# Mutating an antibody Fv against a SAM domain-containing protein

The target is a SAM domain-containing protein from Eumetazoa, possibly just one domain of it. The antibody sits on a mostly helical surface that includes a short loop and mixes charged and nonpolar side chains.

Target sequence: MASSGSDMSFWIGFFKEAGIPAGDAANYAVTFSDNRITRSMLLDLNKEYLNDMGITILGDVIAILKHSKTVFNQVPE

Starting Fv: VH: DVKLQESGGGLVQPGGSLKLSCAASGFTFSSFSMSWVRQTPEKRLEWVAYIAKGFGRTYYPDTVKGRFTISRDNAKNTLYLQMNSLKEDTAMYYCARVSRLSPYSTLMDVWGAGTTVTVSS VL: DIQMTQSPSSLSASLGGKVTITCKASQDLYELIAWYQHKPGKGPRLLIHYHSNLQPGIPSRFSGSGSGRDYSFSISNLEPEDIATYYCLQEAADDTFGGGTKLEIK

Here is the predicted structure of the unmutated complex.
């Protein structure tokens, strides 16, 4: 596994907040980490990129894309 | 004040059904995911249902999947747990709010006082 | 499912003392663990999340630490109000709780 513990904990939390089931959230977190997706890329995500990463359940794709906009619009400290 | 109040517990026979309610106040109910957690007579805590905010996908552990249904009525600020085919389900049932305060985890930061379900013949 | 082994199941300590409770997980939690206090007649109260972060209003005599699969929770300067059962909760997958630790003050 190339991803760090803090990357994993961030992505697990991200997917759970998007409404993804906890078991799938952990798997999606591995996928994002393995594909080197970073927080700065959240507005660049689209259906095609998610599908390329094997995330194809339409409800999950919609939830992830909506949540990506919410997280990106949060003001950093 | 943020408050959750469960109701609807009682005595029920094996194979029976019961519907629990949880009234929420003091926060924007529709903005929060919600869970049900139970404490068994052995004092173990077990998560039993989760519903996401909004139009809310639902999730269950295998022990209750197919028998329990979590639902919500955002207009009434109320969470529900429909429990069918009751068997080894005697417990205190808690309603809990899932916080979104941390990007590292989702938290059950507000809990009710619980309602008791007893399954006996 | 992630199995959580919480130790000890009960303990007794003196006022003003310090106690430590441990949780060991069957796999890495990535620090996604919380600690709850539970008193009879009330719902559980969240004390600590993300292994060491105190919730607002929780006294600093409560603390948490750990990484990987091994986590600890401590209460220093024990007060009578700390009589309760304490639970860890892992949040890395479907939520599972440790078996609980009943704390008594002698």
């Amino acid at each position: 596994m190339a991803s760090s513990g803090s990357d994993m904990s961030f992505w697990i939390g991200f997917f759970k907040e998007a409404g993804i089931p906890a078991g799938d959230a952990a798997n999606y977190a591995v996928t994002f980490s393995d594909n080197r997706i970073t927080r700065s890329m959240l507005l660049d995500l689209n259906k095609e990129y998610l599908n390329d990463m094997g995330i194809t359940i339409l409800g999950d794709v919609i939830a992830i894309l909506k949540h990506s906009k919410t997280v990106f619009n949060q003001v950093p400290e | 004040d943020v408050k959750l109040q469960e109701s609807g517990g009682g005595l029920v026979q094996p194979g029976g059904s019961l519907k629990l309610s949880c009234a929420a106040s003091g926060f924007t109910f529709s903005s929060f995911s919600m869970s049900w957690v139970r404490q068994t007579p052995e004092k173990r805590l077990e998560w039993v249902a989760y519903i996401a905010k909004g139009f809310g996908r639902t999730y269950y552990p295998d022990t209750v999947k197919g028998r329990f249904t979590i639902s919500r009525d955002n207009a009434k600020n109320t969470l529900y747990l429909q429990m069918n085919s009751l068997k080894e389900d005697t417990a205190m049932y808690y309603c809990a709010r899932v916080s979104r305060l941390s990007p590292y985890s989702t938290l059950m930061d507000v809990w009710g006082a619980g309602t008791t379900v007893t399954v006996s013949s | 499912d992630i199995q959580m082994t919480q130790s000890p199941s009960s303990l007794s300590a003196s006022l003003g003392g310090k106690v430590t409770i441990t949780c060991k997980a069957s796999q890495d939690l990535y620090e996604l663990i919380a600690w709850y206090q539970h008193k009879p007649g009330k719902g559980p109260r969240l004390l600590i999340h993300y292994h060491s972060n105190l919730q607002p209003g929780i006294p600093s005599r409560f603390s948490g630490s750990g990484s990987g699969r091994d986590y600890s929770f401590s209460i220093s300067n024990l007060e009578p109000e700390d009589i309760a059962t304490y639970y860890c909760l892992q949040e890395a997958a479907d939520d599972t709780f440790g078996g609980g630790t009943k704390l008594e003050i002698k």

Numbering runs sequentially along each chain. At the start, the light chain meets target M8, S9, I12 and K16. Heavy-chain CDR-H3 lies against target S9, F10, K16 and E17, while CDR-H2 reaches E17, D60 and loop residues G19 and P21.

All structures and effects described here come from computation, not from experiment.

## Step 1: heavy-chain K53L + T106V

K53 in CDR-H2 forms a salt bridge with target E17, and T106 in CDR-H3 rests against target K16. What happens when both become nonpolar?

Result: The pair is predicted to be helpful, and this design becomes the current lead. L53 has no stable target contact, V106 lies against target G13 and E17, and heavy-chain F55 gains contact with target A63. Valine may suit the helix surface that glycine leaves exposed, but the two mutations cannot be separated here.

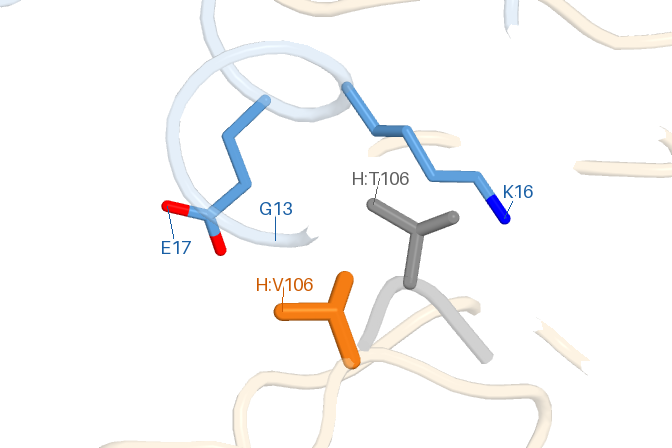
Heavy-chain T106V, with the old side chain in gray, the new one in orange, and target G13, K16 and E17 in blue. In every panel, a dashed line is a polar contact in that particular model; a bond that most other predictions lack is treated as absent in the text.

## Step 2: light-chain E91T

E91 in CDR-L3 holds target K16 through a salt bridge and a hydrogen bond from its own backbone. How does a shorter, neutral threonine fare?

Result: It ranks far better and is carried forward. T91 keeps the backbone hydrogen bond and loses the salt bridge, so the contacts alone do not explain the gain. Perhaps partly burying glutamate, in a loop that also carries light-chain D94 and D95, costs more than the salt bridge returns.

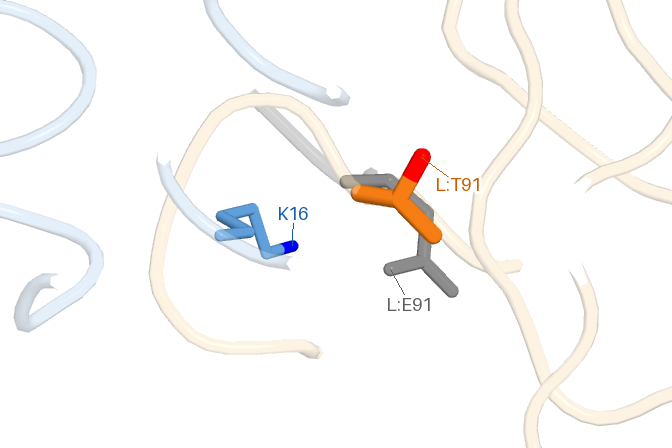
Light-chain E91T beside target K16.

## Step 3: heavy-chain R57S + light-chain D94I

R57 in CDR-H2 lies against target G19, hydrogen-bonds to its backbone and forms a salt bridge with target D60. D94 in CDR-L3 only grazes target A22. What do serine and isoleucine do here?

Result: The predicted effect is strongly negative, and the current lead stays. I94 settles against target A22, but S57 retains only a faint contact with G19. Losing arginine's reach and charge is the likelier cause.

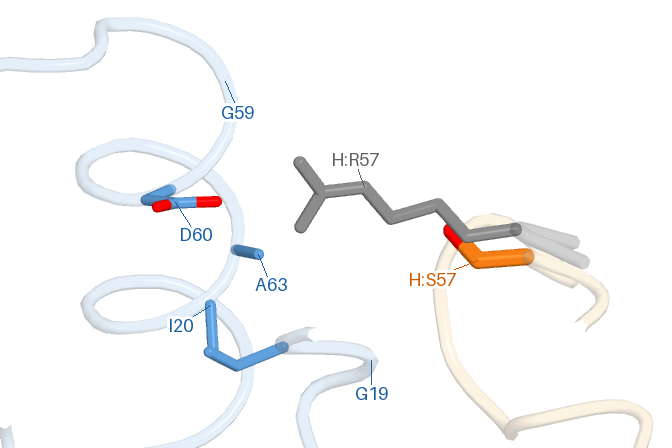
Heavy-chain R57S with target G19, I20, G59, D60 and A63.

## Step 4: light-chain A93Y

A93 in CDR-L3 hydrogen-bonds to target K16 through its backbone. Does a large aromatic side chain make a difference?

Result: The design ranks about the same and is not adopted. Y93 preserves the hydrogen bond and reaches target A26, while heavy-chain R100 gains contact with target G13. The backbone interaction may matter more here than the side chain.

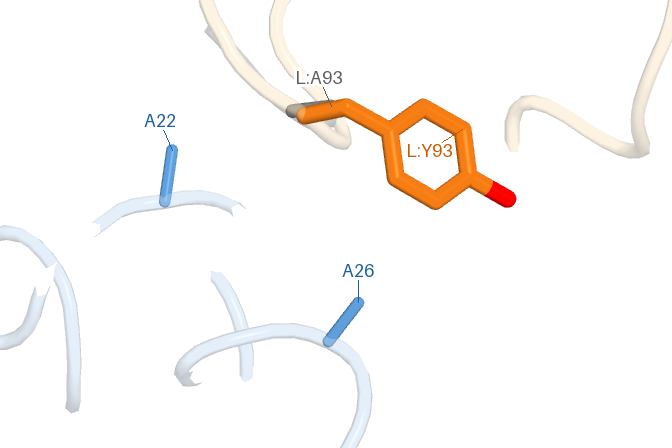
Light-chain A93Y near target A22 and A26.

## Step 5: heavy-chain Y104D + light-chain D94E

Y104 in CDR-H3 leans on target S9 and F10, and light-chain D94 brushes target A22. What follows from replacing the ring with an acid and lengthening the existing acid?

Result: The pair is predicted to be harmless but brings no gain, so neither mutation is kept. D104 still meets S9 and F10 and adds a hydrogen bond to S9, which may offset the missing ring. E94 remains marginal.

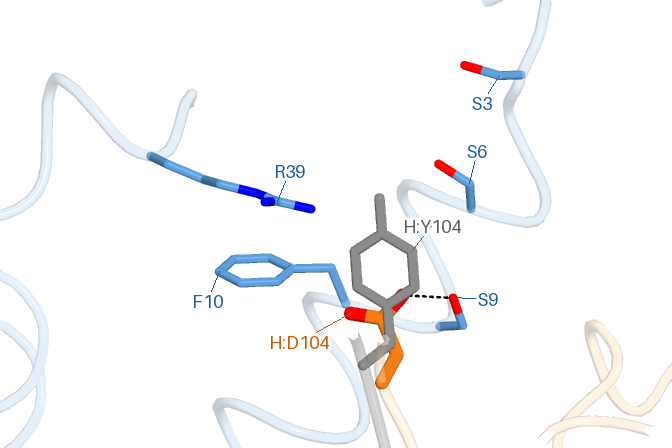
Heavy-chain Y104D with target S3, S6, S9, F10 and R39.

## Step 6: heavy-chain G54Y + S102G

G54 in CDR-H2 scarcely reaches target K66, and S102 in CDR-H3 has no lasting target contact. How does the design respond when one gains a ring and the other loses its side chain?

Result: It ranks better, and both mutations enter the current lead. Y54 fits against target A18, K66 and H67 and hydrogen-bonds to H67, while G102 makes no steady contact. Tyrosine plausibly fills space that glycine leaves empty, although G102 could also help by altering its loop.

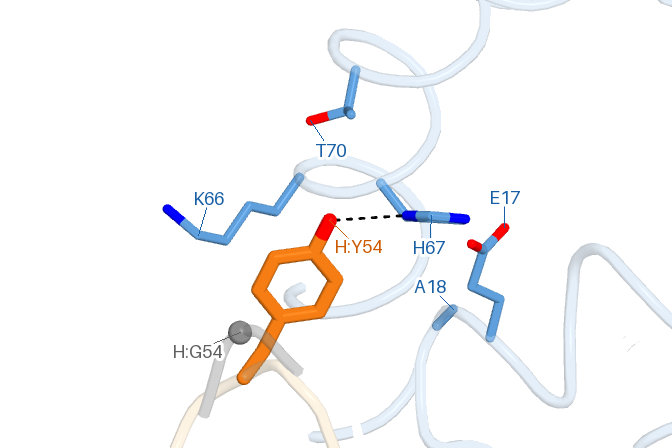
Heavy-chain G54Y among target E17, A18, K66, H67 and T70.

## Step 7: heavy-chain A52T + light-chain D95T

A52 in CDR-H2 just touches target G19, and D95 in CDR-L3 forms a salt bridge with target K16. What is the effect of threonine at both positions?

Result: The pair is predicted to be harmful and is dropped. T52 presses against G19, but T95 hardly reaches K16. Heavy-chain Y50 also loses its hydrogen bond to the K16 backbone, and heavy-chain Y59 its packing against G19. Either the missing charge pair or crowding by T52 could be responsible.

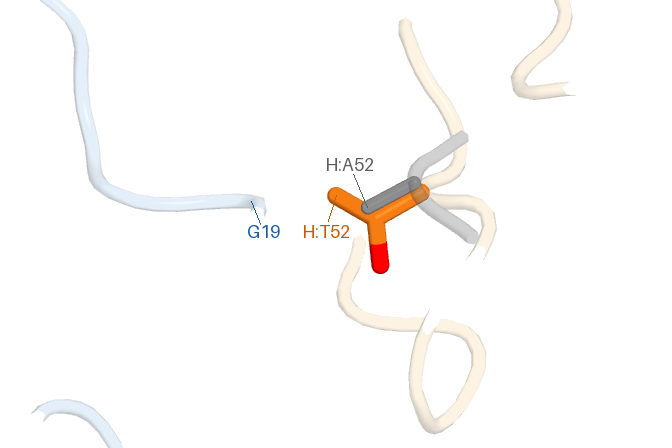
Heavy-chain A52T next to target G19.

## Step 8: heavy-chain V106L

V106 in CDR-H3 sits against target G13 and E17. How does the longer leucine compare?

Result: The predicted effect is neutral, and valine stays. L106 contacts target K16 and E17. Heavy-chain Y50 loses its hydrogen bond to the K16 backbone, and heavy-chain R100 its packing against E17. The position appears to accept either aliphatic residue.

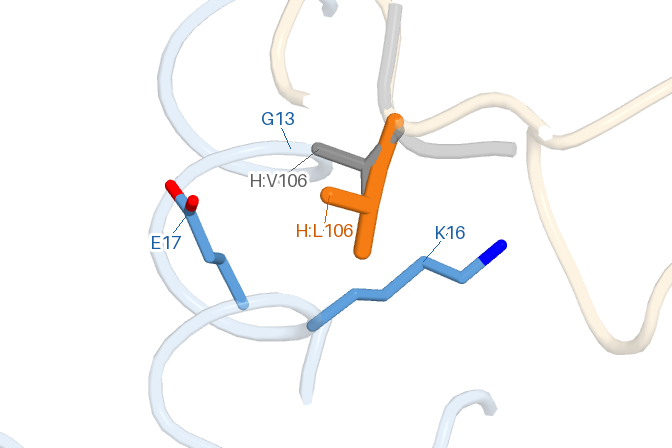
Heavy-chain V106L with target G13, K16 and E17.

## Step 9: heavy-chain L53K + V98H

L53 in CDR-H2 now grazes target E17, while V98 in CDR-H3 has no stable target contact. What happens when lysine returns alongside a new histidine?

Result: The design ranks about level with the current lead, which stands. K53 lies against E17 and restores the salt bridge, and H98 makes no steady contact. Heavy-chain Y59 gains target I20, while heavy-chain F55 loses target A63. This salt bridge seems to offer little net benefit, perhaps because water competes for the charges.

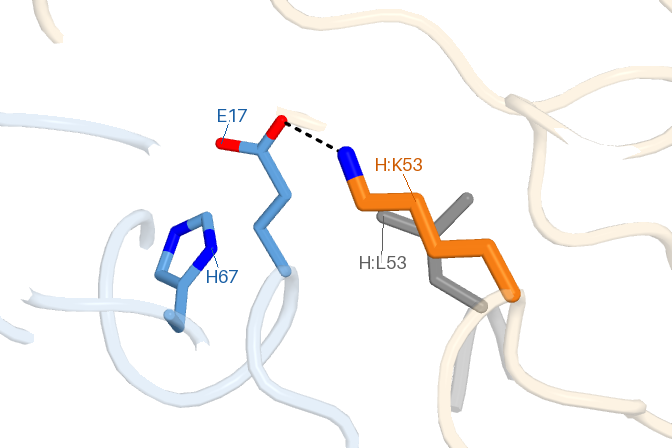
Heavy-chain L53K near target E17 and H67.

## Step 10: heavy-chain R100Y

R100 in CDR-H3 lies along target E17 and forms a salt bridge with it. How does tyrosine perform in its place?

Result: The mutation is predicted to be very harmful, so arginine stays. Y100 still touches E17 but cannot pair with its charge. Heavy-chain V106 gains contact with target K16, and heavy-chain Y50 loses its hydrogen bond there. That bond also disappears in step 8 without penalty, which points to the lost salt bridge as the main cost.

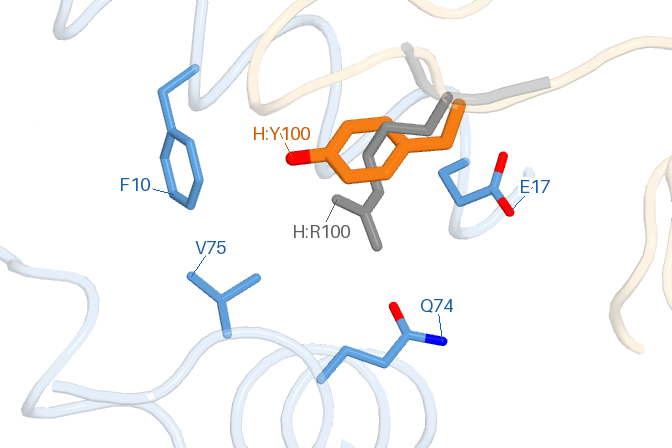
Heavy-chain R100Y with target F10, E17, Q74 and V75.

## Step 11: heavy-chain Y50K + light-chain Y30E

Y50 in CDR-H2 hydrogen-bonds to the backbone of target K16. Y30 in CDR-L1 covers target M8 and I12, and its backbone bonds to target S9. What if both tyrosines become charged?

Result: The design ranks worse and is set aside. K50 makes only a glancing contact with K16, while E30 keeps M8 and the S9 bond but loses I12. Glutamate probably suits this nonpolar patch poorly, and lysine near target K16 may add repulsion.

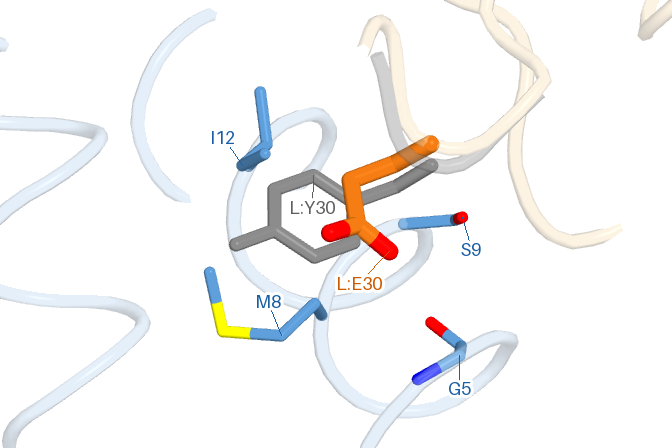
Light-chain Y30E beside target G5, M8, S9 and I12.

## Step 12: light-chain L32S + D94G

L32 in CDR-L1 rests on target S9 and I12, and D94 in CDR-L3 skims target A22. What does shrinking both do?

Result: The pair is predicted to be harmless, without displacing the current lead. S32 only brushes S9, and G94 stays marginal. Light-chain Y30 loses I12 and its S9 bond, and heavy-chain Y104 loses S9. Gains elsewhere may compensate: heavy-chain Y50 meets target K16, the heavy-chain V106 backbone bonds to K16, and heavy-chain R100 reaches target F10.

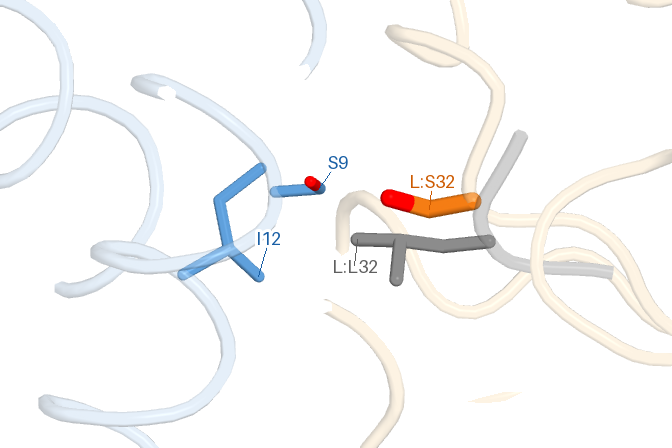
Light-chain L32S with target S9 and I12.

## Step 13: heavy-chain Y104D + light-chain A93G

Y104 in CDR-H3 now touches target S6, S9 and F10, and the backbone of A93 in CDR-L3 bonds to target K16. How do aspartate and glycine fare together?

Result: The ranking hardly moves, and neither is kept. D104 contacts S9 and F10, hydrogen-bonding to S9 and the F10 backbone, while G93 retains the K16 bond. Target S9 also gains a hydrogen bond from light-chain Y50 and trades its bond with light-chain Y30 for packing. As in step 5, polar contacts seem able to stand in for the ring.

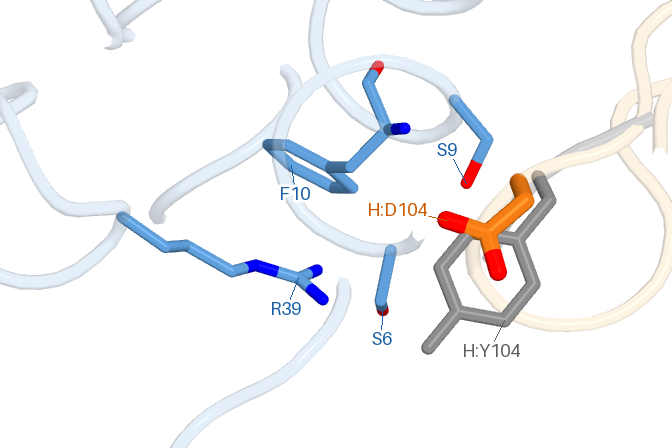
Heavy-chain Y104D near target S6, S9, F10 and R39.

## Step 14: heavy-chain R57Y + R100Y

R57 in CDR-H2 pairs with target D60, and R100 in CDR-H3 with target E17. What comes of changing both to tyrosine?

Result: The design ranks far worse, and both arginines stay. Neither salt bridge survives: Y57 grazes target G59, and Y100 merely rests on E17. Heavy-chain Y50 and light-chain Y30 lose their hydrogen bonds, and heavy-chain F55 loses target K66. Because R100Y is very harmful alone, the share due to R57Y is unknown.

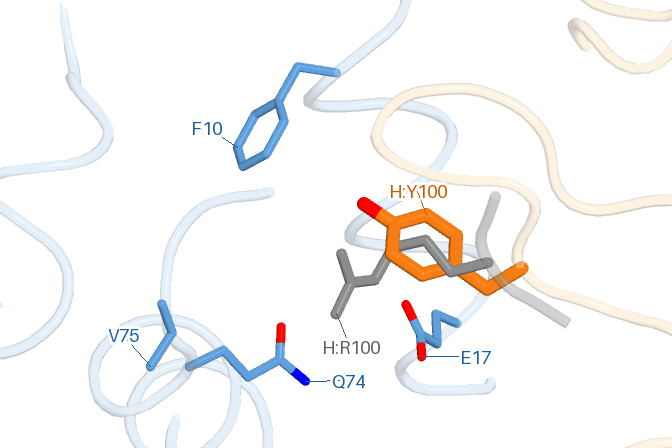
Heavy-chain R100Y beside target F10, E17, Q74 and V75.

## Step 15: heavy-chain Y54S + light-chain Y30Q

Y54 in CDR-H2 contacts target A18, K66 and H67, with a hydrogen bond to H67. Y30 in CDR-L1 covers target M8 and I12 and bonds to S9 through its backbone. How do smaller, neutral polar residues compare?

Result: The predicted effect is strongly negative, leaving the current lead in place. S54 keeps A18 and forms a backbone-to-backbone hydrogen bond with target E17, but loses K66 and H67. Q30 keeps M8 and the S9 bond but loses I12. Lost aromatic packing, at either site or both, is the likely reason.

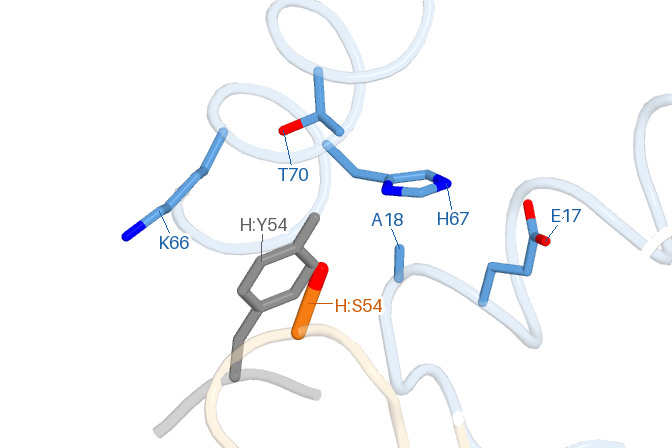
Heavy-chain Y54S with target E17, A18, K66, H67 and T70.

## Step 16: heavy-chain P103I

P103 in CDR-H3 lightly touches target F10 and R39. Does isoleucine change the picture?

Result: The predicted effect is neutral, and proline remains. I103 sits more fully against F10, but that nonpolar contact may be too small to matter or be offset by a more flexible loop.

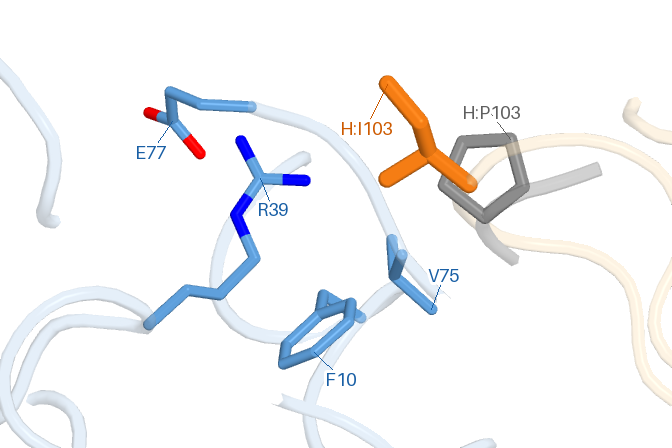
Heavy-chain P103I near target F10, R39, V75 and E77.

## Step 17: heavy-chain Y54D + R57H

In CDR-H2, Y54 lies against target A18, K66 and H67, and R57 pairs with target D60. What happens with aspartate and histidine in their places?

Result: The pair is predicted to be very harmful and is not kept. D54 forms a salt bridge with K66 but gives up the ring's contacts, and H57 only grazes target G19. Heavy-chain Y59 gains target I20, while heavy-chain Y50 loses its bond to target K16. The new charge pair apparently cannot repay the combined loss of packing and the D60 salt bridge.

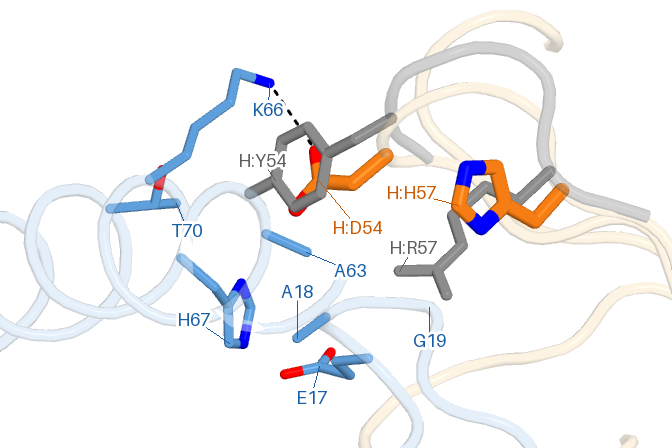
Heavy-chain Y54D + R57H with target E17, A18, G19, A63, K66, H67 and T70.

## The final design

The best design is the lead from step 6, carrying heavy-chain K53L + G54Y + S102G + T106V and light-chain E91T. It ranks far better than the start, and its interface is predicted with confidence.

Final Fv: VH: DVKLQESGGGLVQPGGSLKLSCAASGFTFSSFSMSWVRQTPEKRLEWVAYIALYFGRTYYPDTVKGRFTISRDNAKNTLYLQMNSLKEDTAMYYCARVSRLGPYSVLMDVWGAGTTVTVSS VL: DIQMTQSPSSLSASLGGKVTITCKASQDLYELIAWYQHKPGKGPRLLIHYHSNLQPGIPSRFSGSGSGRDYSFSISNLEPEDIATYYCLQTAADDTFGGGTKLEIK

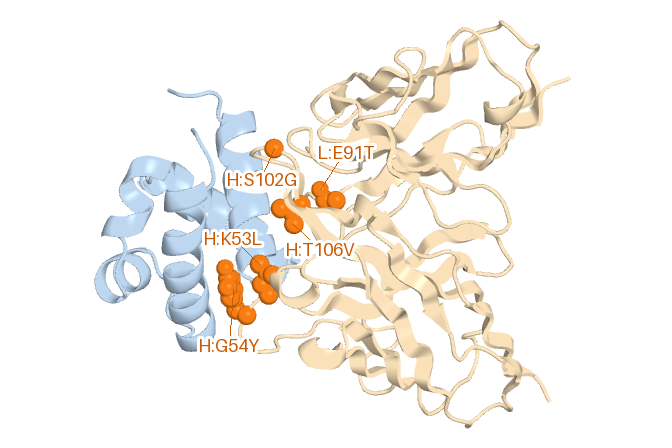
The whole final complex, with the target in pale blue, the binder in pale orange and the side chains that differ from the start as orange spheres.

## What this target wants from a binder

The predictions favor arginine at heavy-chain 100, facing target E17. They also support heavy-chain R57 opposite target D60 and light-chain D95 opposite target K16, though that evidence comes from paired mutations. Not every salt bridge pays: lysine at heavy-chain 53 appears dispensable, and neutral threonine is strongly preferred to glutamate at light-chain 91, whose backbone joins that of light-chain 93 in holding target K16.

Tyrosine appears favored at heavy-chain 54, against target A18, K66 and H67, and at light-chain 30, over target M8 and I12, again on paired evidence. Valine or leucine suits heavy-chain 106. Heavy-chain F55 and Y59 add modelled packing, but no alternatives are tested. Heavy-chain 103 and 104 and light-chain 32, 93 and 94 allow some variation.

The predictions argue against replacing the acid-facing arginines, swapping those two tyrosines for smaller polar or charged residues, and assuming that an added contact means a better design.